Editing an antibody Fv against the type IV pilus assembly protein PilZ

Target, PilZ from Methylococcaceae: MLEYDEKRNYIRMEIDCDVTYRLAGSDELHHGRCSSISGAGVSFIADRLFDPGKAMEINVIPKNTVTPSMTAFIEVIRSAQQDDGSYEVAATIKSIKGD

Starting Fv: VH: QLQLQESGPGLVKPSETLTLTCTVSGGSIISWFQAWVWIRQPPGKGLEWIGHINMFGNAYYNPSLKSRVTVSVDTSKNQFSLKLNSVAATDTALYYCARHPLEIRIIGIDIWGQGTLVTVSS VL: QSALTQPASVSGSPGQSITISCTGTSSDMGDGSYVSWYQQHPGKAPELMIYKDSERPSGVSDRFSGSKSGNTASLTISGLQAEDEADYYCSSIGDDNRYVFGGGTKLTVL

Here is the predicted structure of the unmutated complex.
Amino acid sequence: MLEYDEKRNYIRMEIDCDVTYRLAGSDELHHGRCSSISGAGVSFIADRLFDPGKAMEINVIPKNTVTPSMTAFIEVIRSAQQDDGSYEVAATIKSIKGD
Amino acid sequence: QLQLQESGPGLVKPSETLTLTCTVSGGSIISWFQAWVWIRQPPGKGLEWIGHINMFGNAYYNPSLKSRVTVSVDTSKNQFSLKLNSVAATDTALYYCARHPLEIRIIGIDIWGQGTLVTVSS
Amino acid sequence: QSALTQPASVSGSPGQSITISCTGTSSDMGDGSYVSWYQQHPGKAPELMIYKDSERPSGVSDRFSGSKSGNTASLTISGLQAEDEADYYCSSIGDDNRYVFGGGTKLTVL
């Protein structure tokens, strides 16, 4: 059961970050972008659709070198193709590495 | 443990600018999923949210104060600050800094400073 | 003027249960808004008692319970004790990263 409710009001951090992500059990690294994140969930732009329930590791990389990267273990809630052809993935944050 | 301490003047003249600083100790302001919050309480009255900021410098403000308020963060000093312009008697209040962890399991303001009284008077 | 409406005061006798209400508009208190409750003793900073409508932080007595239905949240204190005499504030989170507070309720015990 997913704990994240996309309709709930979470305090969000507005960010402009590159992301890298990979499916659990894979060494293949993918690239994307993230503009908003909360402690409960993340939405990011990916290069394809992913099925609900897929486990991933995501690394959020700020553009400046002063701010440290953040790595999280996530589970896909949904993904959908946007009007511009990109794919938006919404996921629950299950845990944050190192914290 | 994480602790917050407000500092700044206790007395400010009308029309001047109030500046308060919150020093974070026992933890880092450079932390994902934290909101650093300013709240005030006029004597004998209720709590009023002023604004909050994250480590990226994104600030959000109470609409009733937005034209006069700036919140900023200084990650190198582990501090965040409040600037309130053009103060009047109605800005007399106890000012709190506080922390809101943005983790899904705690969605509330769990750590508060002790508060600092600011009086606006000639 | 507070965006969330609470009664100005409530009172109860030791051992009784009391309930404090908190009501707002759909934008402030609707289905998308989690409610928190804070207790403030005189001269002290507020303390988080309830979050996510009904959850208690570690160390908060199970005599404190929260609920929310429609645009109204409730804090219930059972087994009322003298130390529960304090001011109580509700708060919610809007859809634009804003906090909203109630006007506060003074609880008097006896």

The site has two main parts. Target loop residues R8 to E14 meet VL CDR1 and CDR3 and VH CDR2 and CDR3 through packing and hydrogen bonds. Alongside, VH W32, F33 and F56 cover a largely hydrophobic patch that includes target M13, I15, I37, V60, P62, M70 and I96.

Binder residues are marked VH or VL and numbered sequentially along each chain. All structures and outcomes come from comparing computed models, not from measurement. The baseline is the best design so far, initially the starting Fv.

1. Problem: Is predicted binding enhanced by VH I30V/F33Y/I104T? Solution: No, diminished. In the baseline, VH F33 lies against target M13, I37, S38, G39, M70 and I96, VH I104 meets target A40, and VH I30 grazes target P68. The design cannot be placed reliably on the target. Adding hydroxyls at two nonpolar contacts may be costly, but no edit is isolated.

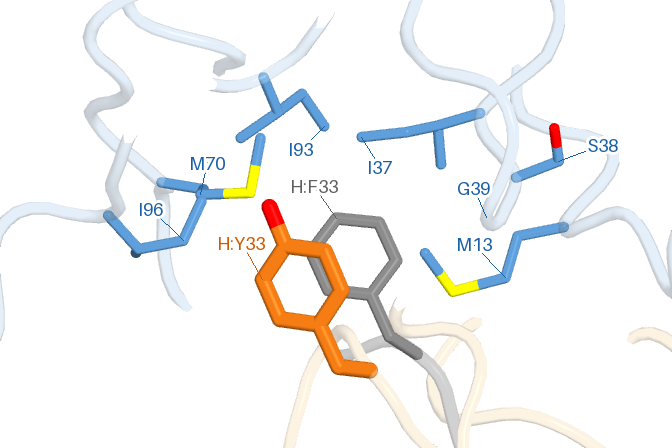
VH F33Y, with the old side chain gray, the new one orange, and target residues including M13, M70 and I96 blue. Dashes in these pictures mark polar contacts in a single prediction; a bond that most other predictions lack is treated as absent in the text.

2. Problem: Does VH E103W with VL G94L/N97D lose or gain predicted affinity? Solution: It loses a great deal. Beforehand, VL N97 rests on target I11 and hydrogen-bonds to the target R12 backbone, while VH E103 and VL G94 skim target G39 and N9, respectively. No dependable pose emerges. The larger side chains may crowd the loops, and aspartate lacks asparagine's hydrogen-bond donor.

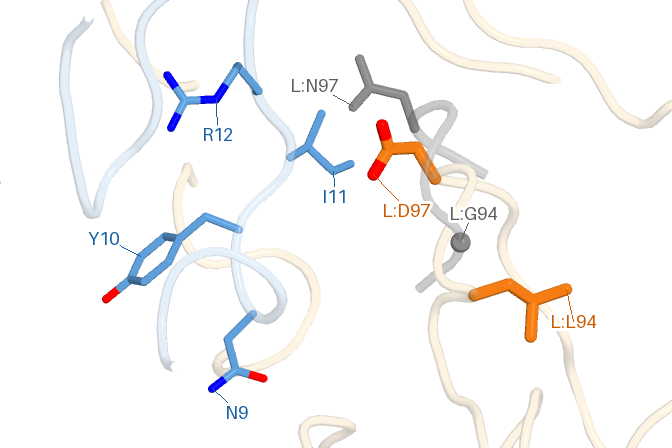
VL G94L/N97D with target N9, Y10, I11 and R12.

3. Problem: Is VL G32D expected to bind better or worse than the baseline? Solution: Neither, it is about the same, and the edit is not kept. The backbone-to-backbone hydrogen bond with target N9 survives, so it does not seem to require glycine. The aspartate also touches target K7, and VH L102 and I104 gain contacts, without net benefit.

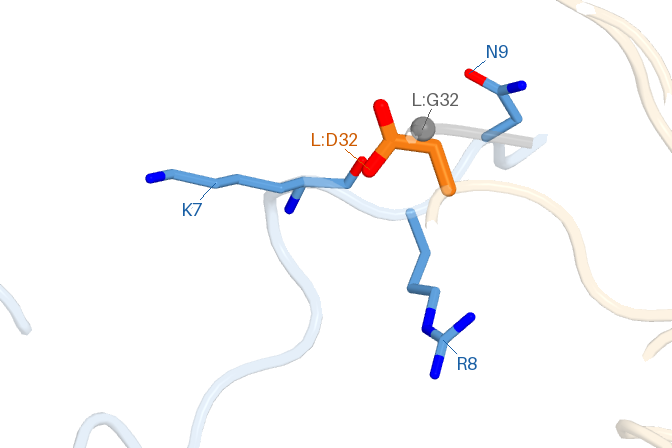
VL G32D with target K7, R8 and N9.

4. Problem: Is modelled binding enhanced by VH P101S with VL S33H/Y99W? Solution: No, essentially unaltered, so the baseline stands. VL H33 gives up the serine's hydrogen bond to target N9, while VL W99 packs against target I11, which the tyrosine only brushes. VH position 101 has no stable contact either way. Gains and losses may cancel.

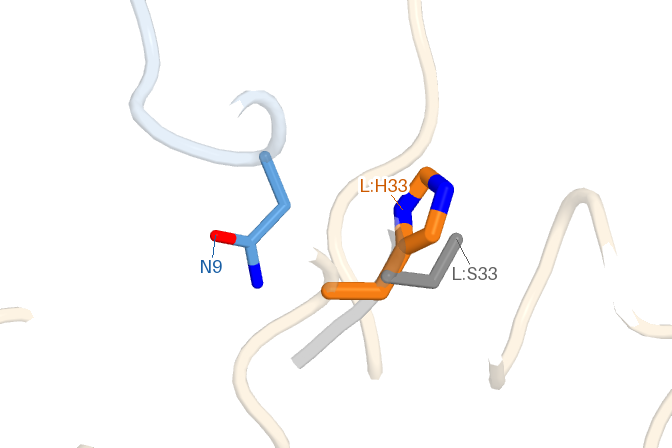
VL S33H with target N9.

5. Problem: Does VH W32I lose or gain computed affinity? Solution: It loses affinity. The tryptophan spans target M13, I15, V60, P62 and M70 and hydrogen-bonds to the target P68 backbone. The design's placement is uncertain, but isoleucine probably covers too little of this patch, and its side chain cannot donate that bond.

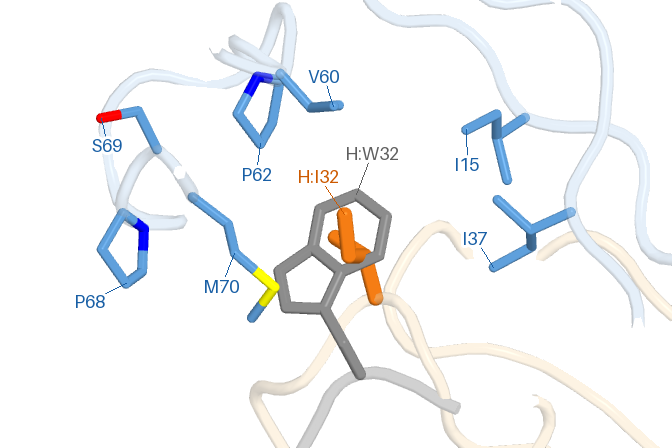
VH W32I with target residues including I15, V60, P62, P68 and M70.

6. Problem: Is VL G32D/I93V/Y99I predicted to bind better or worse? Solution: About the same, and the edits are set aside. VL D32 adds contact with target K7 and R8, and VL I99 with target I11. VL V93 still packs against target N9 and I11 but loses its backbone hydrogen bond to the former. This region seems to tolerate modest hydrophobic exchanges.

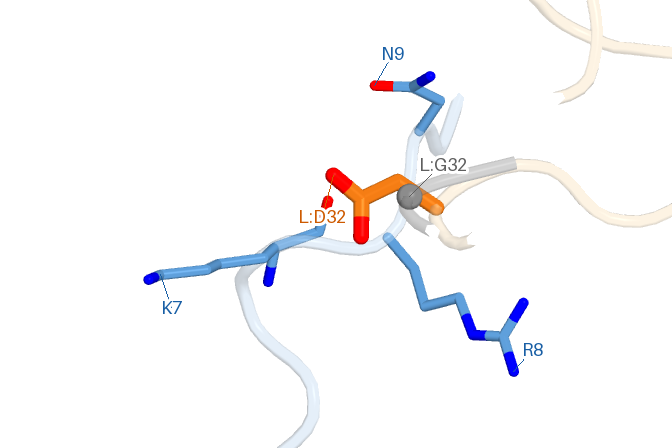
VL G32D beside target K7, R8 and N9.

7. Problem: Is predicted binding enhanced by VH I30Y? Solution: No, diminished. VH I30 only grazes target P68, and the design has no reliable pose, so the contacts do not explain the loss. A bulky ring may fit poorly beside this target loop.

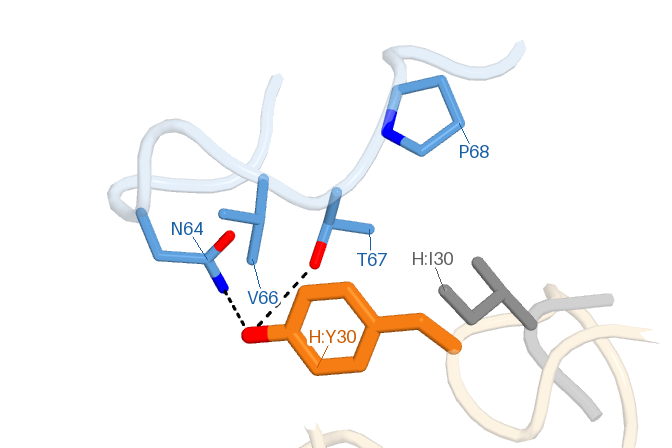
VH I30Y with target N64, V66, T67 and P68.

8. Problem: Does VL Y34Q/I93L/N97Y lose or gain modelled affinity? Solution: It loses heavily. In the baseline, VL Y34 lies against target R8 and Y10, while VL I93 and N97 both touch target I11 and hydrogen-bond to its loop. The new contacts cannot be established. Removing one ring and adding another may spoil the fit, though the edits' shares are unknown.

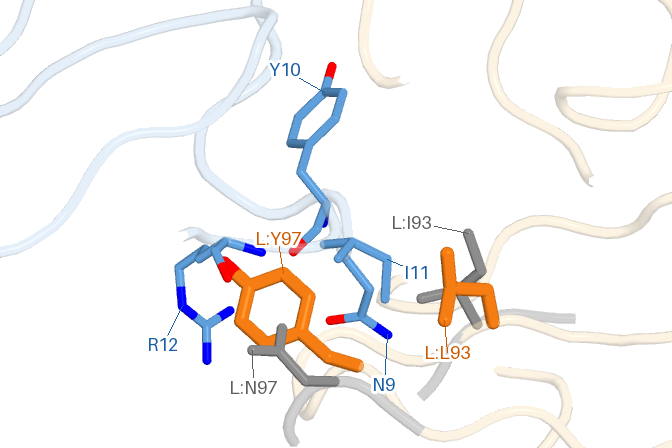
VL I93L/N97Y, laid onto the baseline pose, with target N9 through R12.

9. Problem: Is VH N58R/A59P with VL S33N expected to bind better or worse? Solution: Much worse. Before the edits, VH N58 hydrogen-bonds to the target E14 backbone and VL S33 to target N9, while VH A59 has no lasting contact. The model finds no convincing pose. Arginine might seem to suit a glutamate, but it may forfeit the backbone bond, and proline could distort VH CDR2.

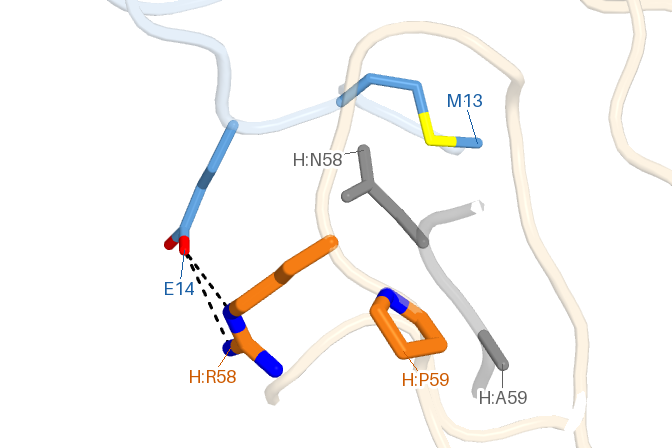
VH N58R/A59P with target M13 and E14.

10. Problem: Is computed binding enhanced by VH F33R with VL S33T/I93V? Solution: No, sharply diminished. No trustworthy pose remains. The likeliest cause is placing a charge where VH F33 sits among target M13, I37, M70 and I96. Both VL positions contact target N9 in the baseline and could contribute, although VL I93V is tolerated in design 6.

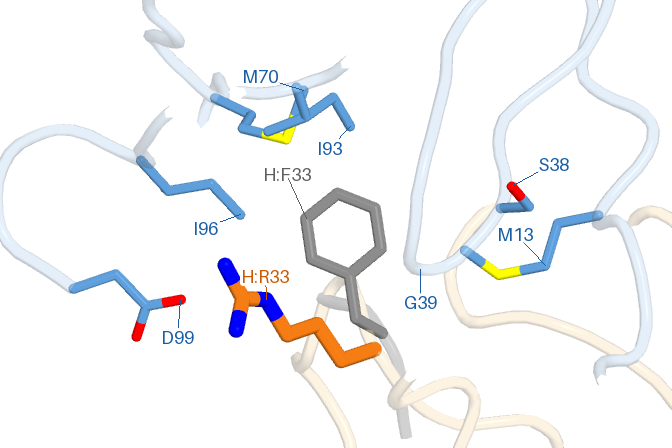
VH F33R with target residues including M13, M70, I96 and D99.

11. Problem: Does VH M55G with VL D31S/S33L lose or gain predicted affinity? Solution: It loses by a wide margin. In the baseline, VH M55 touches target T67, the VL D31 backbone bonds to target R8, and VL S33 bonds to target N9. With the new pose unresolved, plausible causes include lost methionine packing, a lost negative charge near target R8 and the missing serine bond.

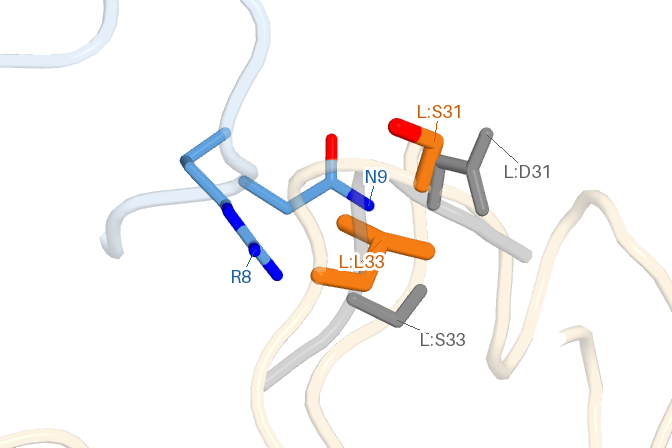
VL D31S/S33L, laid onto the baseline pose, with target R8 and N9.

12. Problem: Is VH N58S/E103P with VL S33K predicted to bind better or worse? Solution: Far worse. The edits alter residues that bond to target E14 and N9 or skim target G39, and the design has no settled placement. Serine may fall short of the target E14 backbone, proline may bend VH CDR3, and lysine may be repelled by target R8.

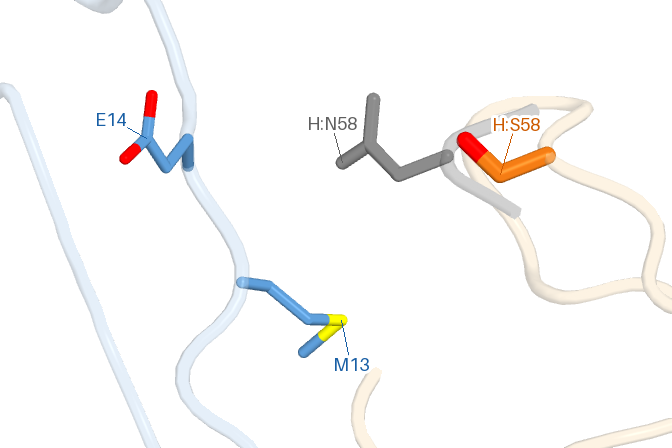
VH N58S with target M13 and E14.

13. Problem: Is modelled binding enhanced by VL Y99A? Solution: No, essentially unaltered, and the tyrosine stays. It makes only glancing contact with target I11, and alanine makes no steady contact at all. Together with designs 4 and 6, this suggests that the side chain contributes little.

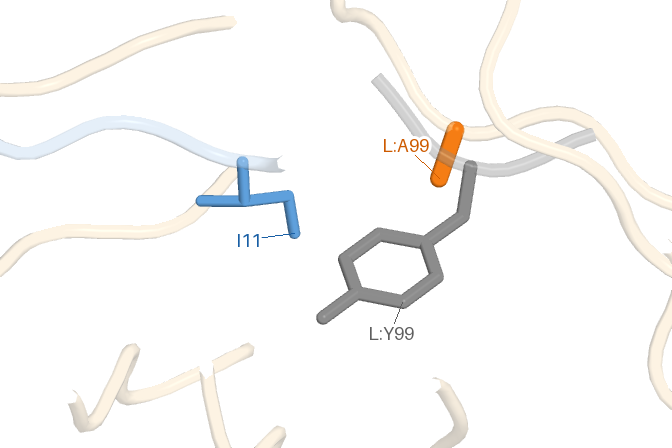
VL Y99A with target I11.

14. Problem: Does VL Y34F lose or gain predicted affinity? Solution: It gains a great deal and becomes the baseline. The ring keeps its contacts with target R8 and Y10 and adds target N9. Elsewhere, the VL G32 backbone bonds to target R8, VH L102 reaches target M13 and VH I104 reaches target L2. Hydrogen bonds from VL S33 to target N9 and VH L102 to target G39 disappear, as does VL I93 packing against target N9. Shedding the hydroxyl may let the ring settle against the loop without burying a polar group.

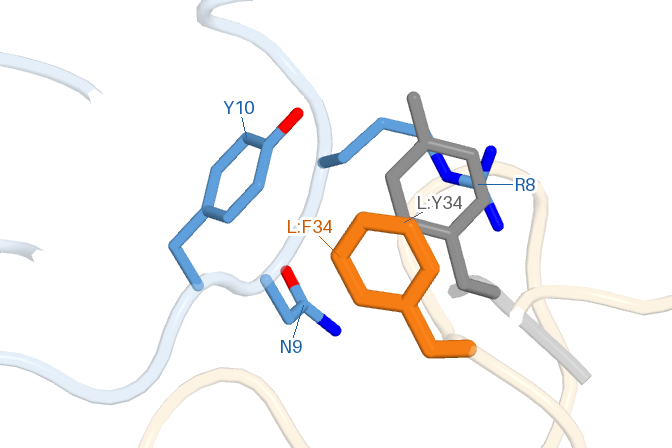
VL Y34F with target R8, N9 and Y10.

15. Problem: Is VH L102Y/I104D with VL S33A expected to bind better or worse than the new baseline? Solution: Better, and all three edits are carried forward. VH Y102 retains the leucine's contacts with target I11 and M13, and VL A33 keeps a backbone bond to target R8. VH D104 gives up packing against target L2, Y4, Y10 and A40 and merely brushes target G39. Meanwhile, VH N54 and M55 gain contact with target M13, and VH H100 with target I11. Closer packing there may outweigh the loss, but no single edit can be credited.

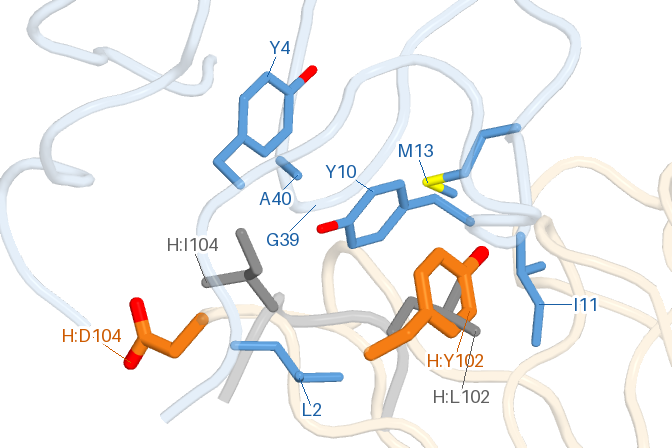
VH L102Y/I104D with target L2, Y4, Y10, I11, M13, G39 and A40.

16. Problem: Is predicted binding enhanced by VH G57L with VL G32D/A33K? Solution: No, greatly diminished. In the baseline, the VL G32 and A33 backbones bond to target R8, the former also to target N9, and VH G57 has no steady contact. The design cannot be positioned with confidence. VL G32D is neutral on the earlier baseline, so suspicion falls more on lysine near target R8, or on leucine straining a turn in VH CDR2.

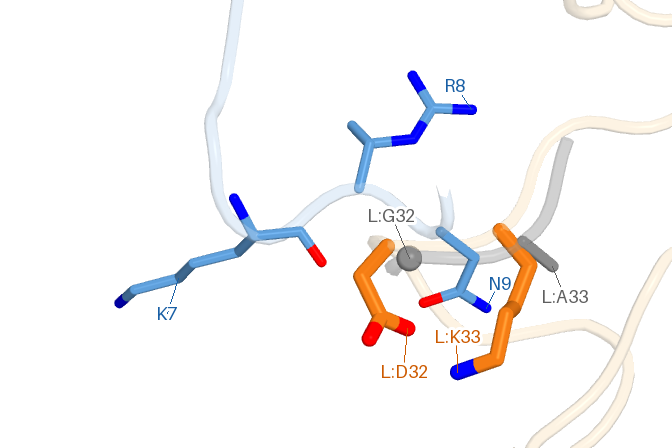
VL G32D/A33K, laid onto the baseline pose, with target K7, R8 and N9.

The best overall is design 15, carrying VH L102Y/I104D and VL S33A/Y34F. It is predicted to bind far better than the starting Fv, with moderate confidence in the modelled interface.

Final Fv: VH: QLQLQESGPGLVKPSETLTLTCTVSGGSIISWFQAWVWIRQPPGKGLEWIGHINMFGNAYYNPSLKSRVTVSVDTSKNQFSLKLNSVAATDTALYYCARHPYEDRIIGIDIWGQGTLVTVSS VL: QSALTQPASVSGSPGQSITISCTGTSSDMGDGAFVSWYQQHPGKAPELMIYKDSERPSGVSDRFSGSKSGNTASLTISGLQAEDEADYYCSSIGDDNRYVFGGGTKLTVL

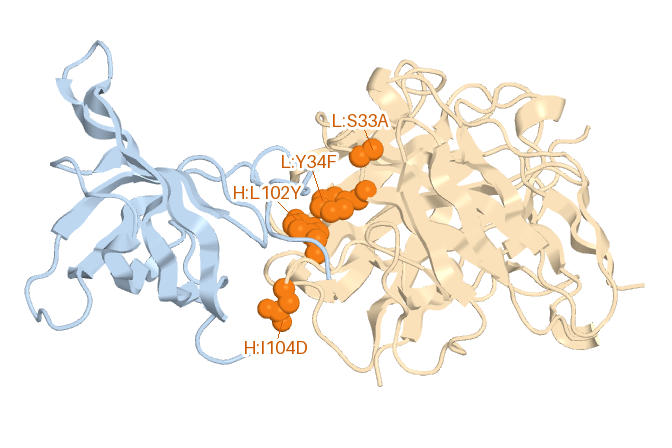
The final complex, with the target pale blue, the binder pale orange and side chains that differ from the start as orange spheres.

On the hydrophobic patch around target M13, P62 and M70, the predictions favor large aromatic side chains. VH W32 has direct support from a single edit, VH F33 from combined edits, and VH F56 from its contacts alone.

Along target R8 to E14, they favor phenylalanine over tyrosine at VL 34, the clearest gain. The best model holds this loop with backbone hydrogen bonds from VL 31 to 33, I93 and D95, a salt bridge from VL D53 to target R8, and the amides of VL N97 and VH N58 bonded to the target backbone. VH Y102 covers target I11 and M13, and is favored as a set with VH D104 and VL A33.

The predictions argue against isoleucine at VH 32 and tyrosine at VH 30. Less directly, they discourage added polarity at VH 33, lysine at VL 33, new prolines in the VH loops, and replacing VH N58 or VL N97. The edits tried at VL 32 and 99 bring no predicted gain, even where they add contacts.